# Nanobody mutations against a DUF1320 protein

The target is a DUF1320 domain-containing protein from Pasteurellaceae.

Target sequence: MYVTIDELTTAFARKTLVQLSNDEPTATEPNLTVLDTAIKVAEERIDAALRSRYTLPLTQVPTLISQHALTLARYWLYARRPETKMPETVKETYTQAVKELEQIANGKLHLGIAESAVEKSNDLLPDNSEYEVRATQRINTDGY

Starting nanobody, numbered sequentially along the chain: EVQLVESGGGLVQAGGSLRLSCVASGISISNRVMAWYRQPPGNERDWVATIVGRGTFYADSVKGRFTVSRDNAKNTLYLQMNSLEPEDTATYYCWDFELQIWGQGTLVTVSS

Computed backbone of the complex, before any changes:
């Protein structure tokens, strides 16, 4: 819906995905069932944030949403293995992604698409095509 | 102070059932990503189940036997465990994904 397994495997190091998605230390391939679950968990979290303001499924998925899906899926993969040390950047990016999703849910941040299922180009914003970058800067958030 | 407190563990014979509870204080569990994990004796913690939005997700080893749910009015996460097997013996933990906190765990022992 927001991200594919191929996009996940392109975004993150293969060795990391093999390690996080398998319980066996000898595994050489990512466990696709575990990766699919990570994606589905991420998508359910995003849908929970969007449901009050947007018709789901989205007809066009903004890049911000796909980036959040990747971030949330990676976090779940680390959290699935709680004895694996989670890098601080994984925690920080998760926290920021959730914060931005909550801002979308309460109307403080806009995706630049119609709040109904209206087909529009990927210019997304009434007055710019980089809404997500400016919205992040205007919110002045870097996490807790 | 945010706390998660698990309960409901105990000794049960194979084929039996238990329901675990995780009572949260200091936060509302509504709309949060929460999970159950377990730590078998002498092993690392393994993921069991996750609840998020309208979705529930399960490890393959428990699918069809375990059900995760929550009661927002009681601020409590549940794990219903049916058809228990000796390999389900573990300390079971409640986890909140966003705060990254654990409860103290509740021991389940399944005898053959």
């Amino acid at each position: 819906m927001y991200v594919t397994i191929d996009e996940l495997t392109t975004a993150f190091a293969r060795k990391t995905l093999v390690q996080l998605s398998n319980d066996e230390p000898t595994a050489t391939e990512p466990n696709l069932t575990v990766l699919d679950t990570a994606i589905k968990v991420a998508e359910e979290r995003i849908d929970a944030a969007l449901r009050s303001r947007y018709t789901l499924p989205l007809t066009q998925v903004p890049t911000l949403i796909s980036q959040h899906a990747l971030t949330l899926a990676r976090y779940w993969l680390y959290a699935r293995r709680p004895e694996t040390k989670m890098p601080e950047t994984v925690k920080e990016t998760y926290t920021q992604a959730v914060k931005e999703l909550e801002q979308i849910a309460n109307g403080k941040l806009h995706l630049g698409i119609a709040e109904s299922a209206v087909e529009k180009s990927n210019d997304l914003l009434p007055d710019n095509s980089e809404y997500e970058v400016r919205a992040t800067q205007r919110i002045n958030t870097d996490g807790y | 102070e945010v706390q998660l407190v698990e309960s409901g563990g105990g000794l049960v014979q194979a084929g039996g059932s238990l329901r675990l509870s995780c009572v949260a204080s200091g936060i509302s569990i509504s709309n949060r990503v929460m999970a159950w994990y377990r730590q078998p004796p002498g092993n690392e913690r393994d993921w069991v189940a996750t609840i998020v939005g309208r979705g529930t997700f399960y490890a393959d080893s428990v699918k069809g036997r375990f059900t995760v749910s929550r009661d927002n009015a009681k601020n409590t996460l549940y794990l219903q465990m049916n058809s228990l097997e000796p390999e389900d013996t573990a300390t079971y933990y409640c986890w909140d994904f966003e705060l990254q906190i654990w409860g103290q765990g509740t021991l389940v022992t399944v005898s053959s």

Every structure and binding effect described here, however plausible, is computed rather than measured.

## 1. G55S

How does the starting binder respond to G55S in CDR2?

The mutation is predicted to be harmful. Glycine only grazes target E44, whereas serine rests against it and forms a hydrogen bond. However, binder R54 loses contact with target R51, and binder F57 with target E44. The new bond may come at the cost of its neighbours' fit. The starting design remains the current lead.

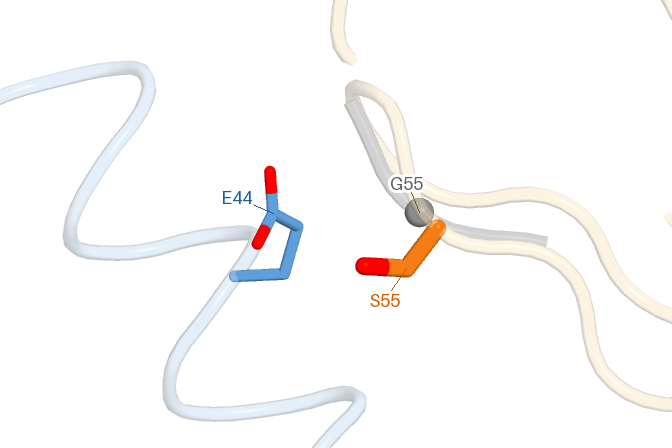
G55S beside target E44, with the old side chain in gray, the new one in orange and target residues in blue. Throughout, dashed lines are the polar contacts of just the one model drawn; the description keeps to bonds found in a majority of the models.

## 2. T50S and F57L

What follows when T50S and F57L are combined in CDR2?

Predicted binding is sharply reduced, and the pair is dropped. In the current lead, binder F57 lies across target T37, K40, V41 and E44, while binder T50 just brushes target W76. Leucine may cover that helix less well than a flat ring, but the variant cannot be placed reliably and neither mutation is tested alone.

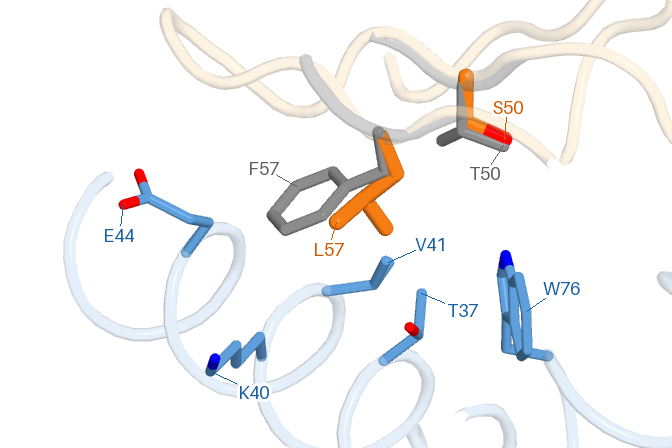
T50S and F57L laid onto the earlier pose, with target T37, K40, V41, E44 and W76.

## 3. R54Y and Q100K

What is the effect of R54Y in CDR2 together with Q100K in CDR3?

The result is a large predicted loss, so neither is kept. Binder R54 bonds to target E44 through its backbone and touches the like-charged target R51. Binder Q100 hydrogen-bonds to target Y75. Removing a repulsion looks attractive on paper, but with no trustworthy model of the new complex, the cause of the loss stays open.

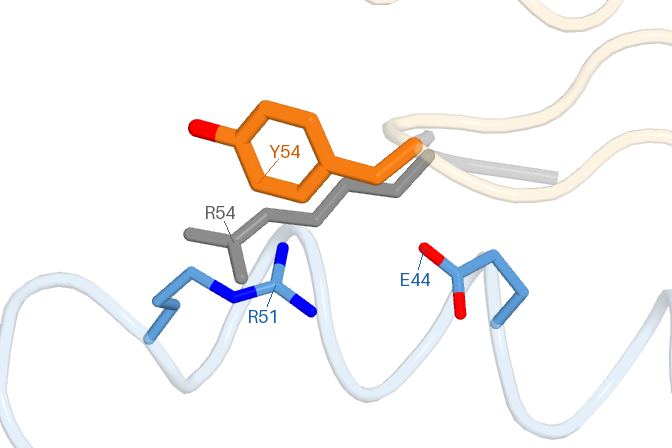
R54Y with target E44 and R51.

## 4. G55Q

How does G55Q in CDR2 compare with the current lead?

It is predicted to weaken binding greatly and is discarded. The glycine makes only glancing contact with target E44, and the glutamine variant finds no dependable binding position. Taken with the serine result, this suggests that the loop needs glycine's small size or its freedom to adopt unusual backbone angles.

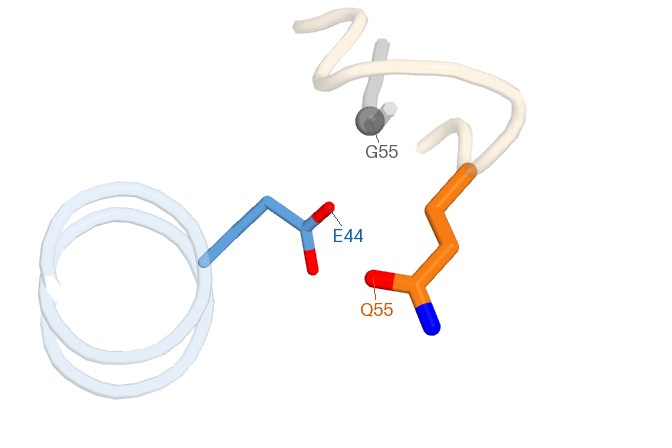
G55Q near target E44.

## 5. V33F

What does V33F in CDR1 do?

It is predicted to strengthen binding greatly. Valine scarcely reaches target R45, while phenylalanine settles against target V41, R45 and W76. The ring probably fills a gap between the target's helices, burying nonpolar surface beside valine and tryptophan and offering a flat face to arginine. This design becomes the current lead.

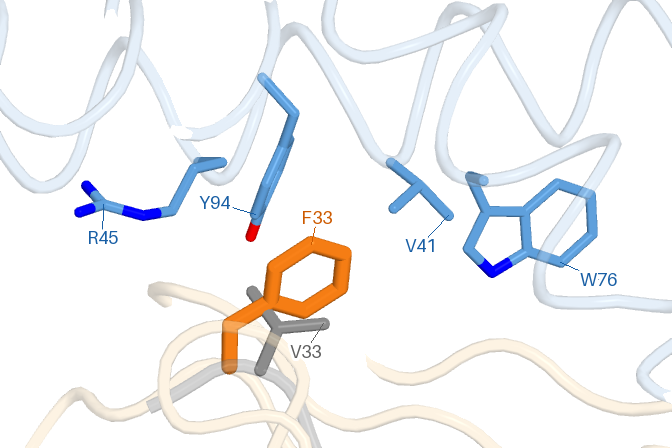
V33F among target V41, R45, W76 and Y94.

## 6. T50G and F57S

With F33 in place, what happens on adding T50G and F57S in CDR2?

The pair is predicted to be very harmful and is set aside. Binder T50 lightly touches target V41 and W76, and binder F57 covers target T37, K40, V41 and E44. The new arrangement is too uncertain to read. Shrinking both side chains plausibly removes too much buried surface, though their shares cannot be separated.

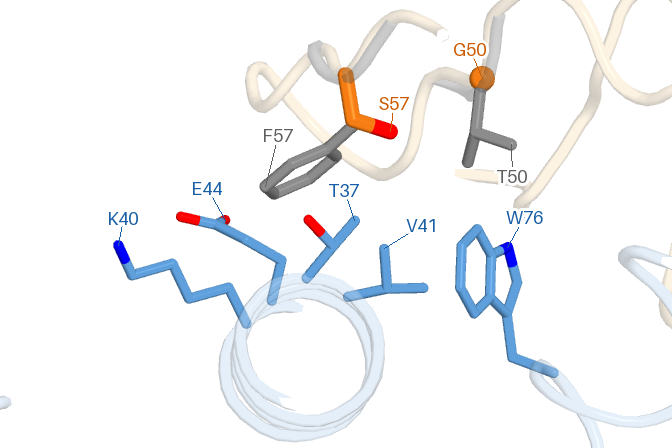
T50G and F57S overlaid on the earlier pose, with target T37, K40, V41, E44 and W76.

## 7. Q100D

How does Q100D in CDR3 fare?

It is predicted to impair binding, so glutamine stays. The hydrogen bond to target Y75 gives way to a salt bridge with target K91, and binder W95 gains contact with target A79. A charged group is costly to pull out of water, and the salt bridge may not repay both that cost and the lost bond.

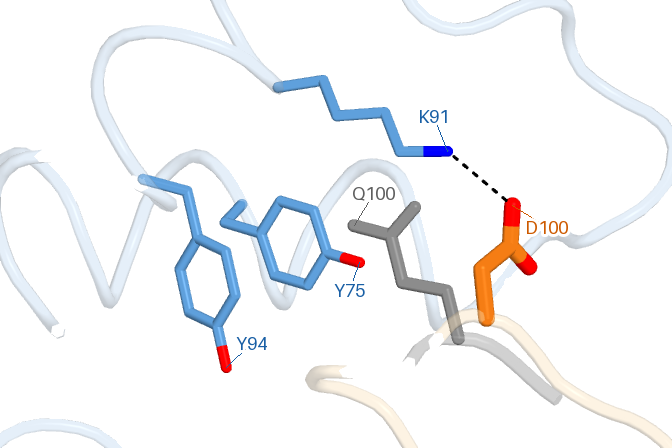
Q100D with target Y75, K91 and Y94.

## 8. G53K and E98G

What comes of G53K in CDR2 with E98G in CDR3?

Predicted binding is much reduced, and the current lead stands. Binder G53 skims target E44 and A48. Binder E98 forms a salt bridge with target R45 and leans on target Y94 and V98, although it lies near the like-charged target E102. Losing that bridge or crowding position 53 could each be responsible, and the variant has no reliable placement to settle it.

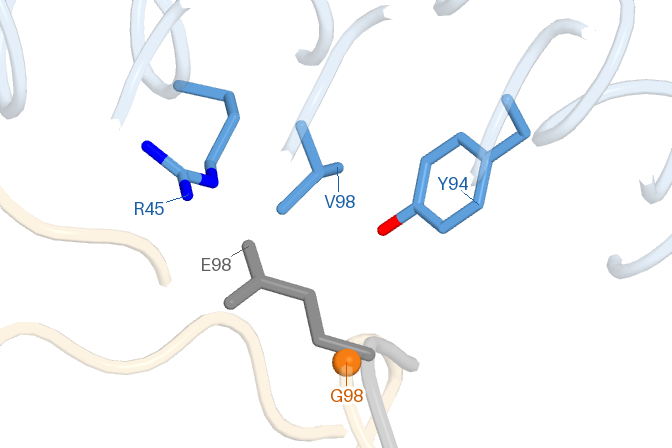
E98G superimposed on the earlier pose, with target R45, Y94 and V98.

## 9. S28T and F97V

How do S28T in CDR1 and F97V in CDR3 affect the design?

Together they give a predicted gain and become part of the current lead. Binder position 28 has no lasting target contact before or after. Valine at 97 keeps the backbone hydrogen bond to target Y75 and the contacts with Y75 and W76, but no longer reaches A79. Binder T50 now rests on target W76. A small resettling of the interface may help, but neither mutation can take the credit alone.

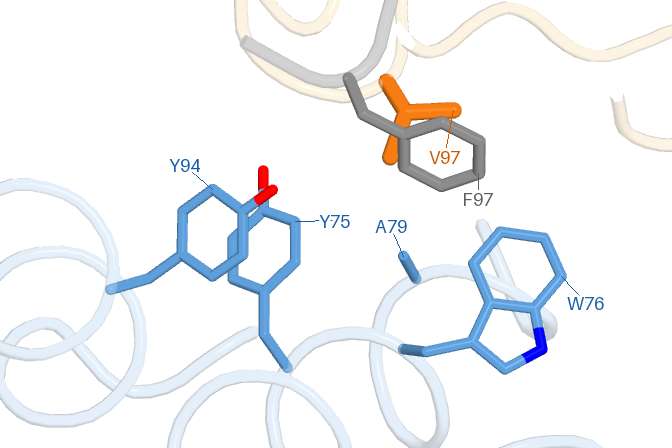
F97V with target Y75, W76, A79 and Y94.

## 10. W95F and V97Y

What changes when CDR3 takes W95F and V97Y?

Predicted binding is improved, and this design takes over as the current lead. Binder position 95 gives up its contact with target A79. Tyrosine at 97 reaches A79, retains valine's interactions with target Y75 and W76, and adds a hydrogen bond to W76.

Nearby, binder F33 picks up contact with target R45. Binder T50 switches from resting on target W76 to hydrogen-bonding with it, and also meets target V41. A ring with a polar tip seems well matched to this aromatic patch, although W95F may contribute too.

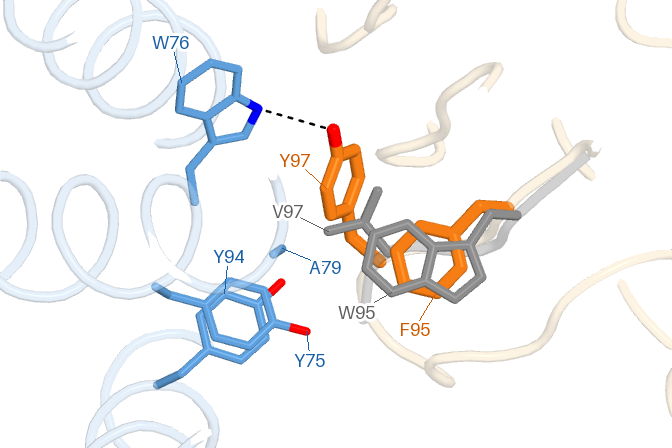
W95F and V97Y with target Y75, W76, A79 and Y94.

## 11. R54L and F57Y

What do R54L and F57Y in CDR2 bring?

Predicted binding is essentially unchanged, and the pair is not adopted. Leucine keeps the backbone bond to target E44 and the contact with target R51, without the repulsion. Tyrosine touches target K40 and V41 but lets go of T37 and E44. The effects may cancel, or both may simply be small.

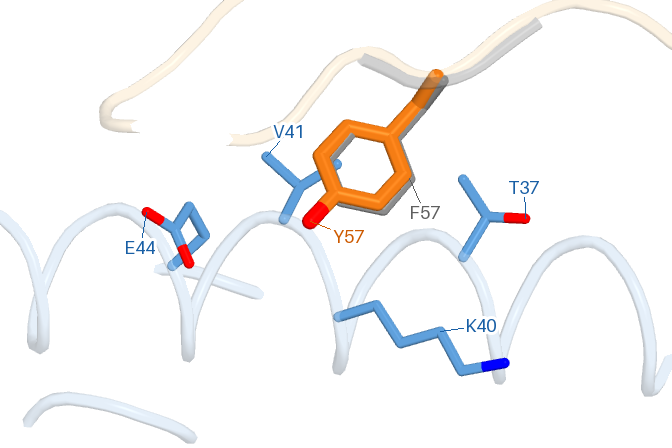
F57Y with target T37, K40, V41 and E44.

## 12. F57I

What is the outcome of F57I alone in CDR2?

It brings a predicted loss, so phenylalanine stays. Isoleucine holds target V41 and E44 but misses T37 and K40. Binder W47 gains contact with target T37, yet binder F33 loses target W76, and binder T50 loses both its V41 contact and its W76 hydrogen bond. A broad ring at 57 appears to support the surrounding interface in a way this branched side chain cannot.

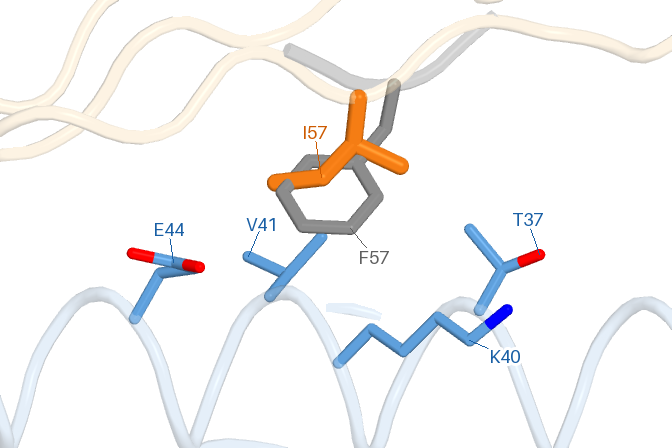
F57I with target T37, K40, V41 and E44.

## 13. R54N

How does R54N in CDR2 perform by itself?

It is predicted to be harmless but no real help, and the current lead is retained. The backbone bond to target E44 survives, while both the contact and the repulsion with target R51 disappear. Binder V52 also slips off target V41. As with leucine, the backbone seems to matter more here than the charge.

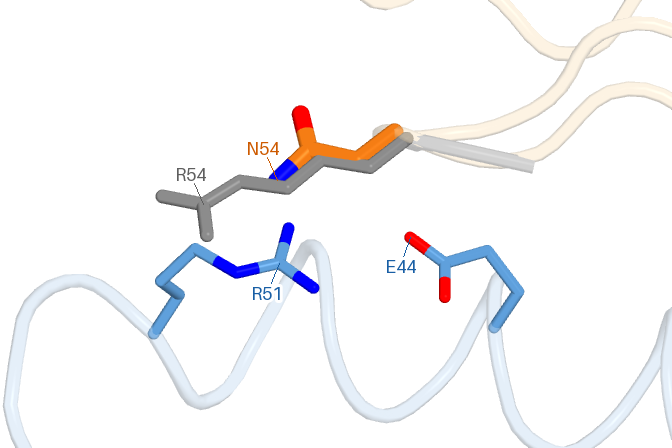
R54N with target E44 and R51.

## 14. G53P and G55R

What results from G53P and G55R in CDR2?

They are predicted to impair binding severely and are not carried forward. Where both glycines only brush the target, proline now presses on target E44 and arginine sits near the positive target K40. Binder F33 gains target E44 and binder Y37 gains target A79, but F33 loses target W76, and binder T50 and V52 both lose target V41. Repulsion and a stiffened loop may be disturbing the central contacts, with neither cause isolated.

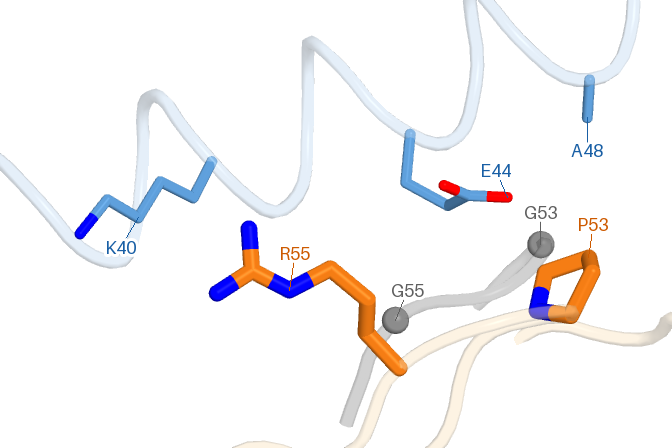
G53P and G55R with target K40, E44 and A48.

## 15. F57Y and Y97R

What happens with F57Y in CDR2 and Y97R in CDR3?

The pair is predicted to weaken binding drastically and is rejected. In the current lead, binder F57 spans target T37, K40, V41 and E44, while binder Y97 nestles against target Y75, W76 and A79. The variant yields no credible binding geometry. Since F57Y is tolerated alongside R54L, arginine's charge in a largely nonpolar site is the likelier cause, though this remains an inference.

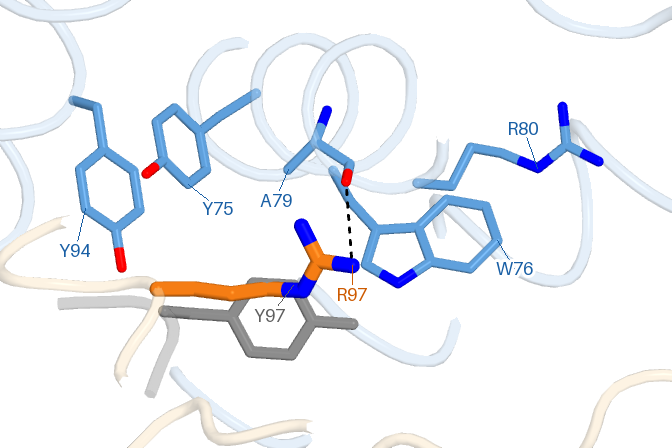
Y97R with target Y75, W76, A79, R80 and Y94.

## What the target wants from a binder

The best design overall is design 10, which differs from the start by S28T, V33F, W95F and F97Y. Its predicted binding is greatly improved, and its interface is modelled with confidence.

Its sequence: EVQLVESGGGLVQAGGSLRLSCVASGITISNRFMAWYRQPPGNERDWVATIVGRGTFYADSVKGRFTVSRDNAKNTLYLQMNSLEPEDTATYYCFDYELQIWGQGTLVTVSS

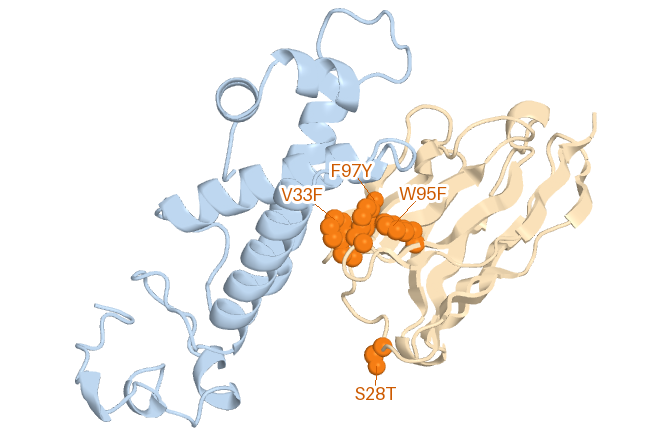
The final complex, with the target in pale blue, the binder in pale orange and the side chains that differ from the start as orange spheres.

The predictions favor aromatic coverage of the target's helices. The clearest case is phenylalanine at binder position 33, against target V41, R45, W76 and Y94. Position 57 also favors a ring, lying along target T37, K40, V41 and E44. Position 97 accepts phenylalanine or valine beside target Y75 and W76, and the best design uses tyrosine to combine packing with a hydrogen bond.

Around these, the favored design keeps binder T50 bonded to target W76, binder V52 against target V41, E44 and R45, binder E98 paired with target R45, and binder Q100 bonded to target Y75 and K91. Framework residues Y37, W47 and W102 extend the interface over target W76, A79, R80 and P82, though none is varied. Binder position 54 bonds through its backbone and accepts arginine, asparagine or, alongside F57Y, leucine.

The predictions disfavor replacing binder G55, putting isoleucine at 57 or placing aspartate at 100. Evidence from paired mutations also argues, less firmly, against replacing G53 or E98, shrinking positions 50 and 57, or putting a positive charge at 97. An added hydrogen bond or salt bridge does not ensure a predicted gain when it displaces existing contacts.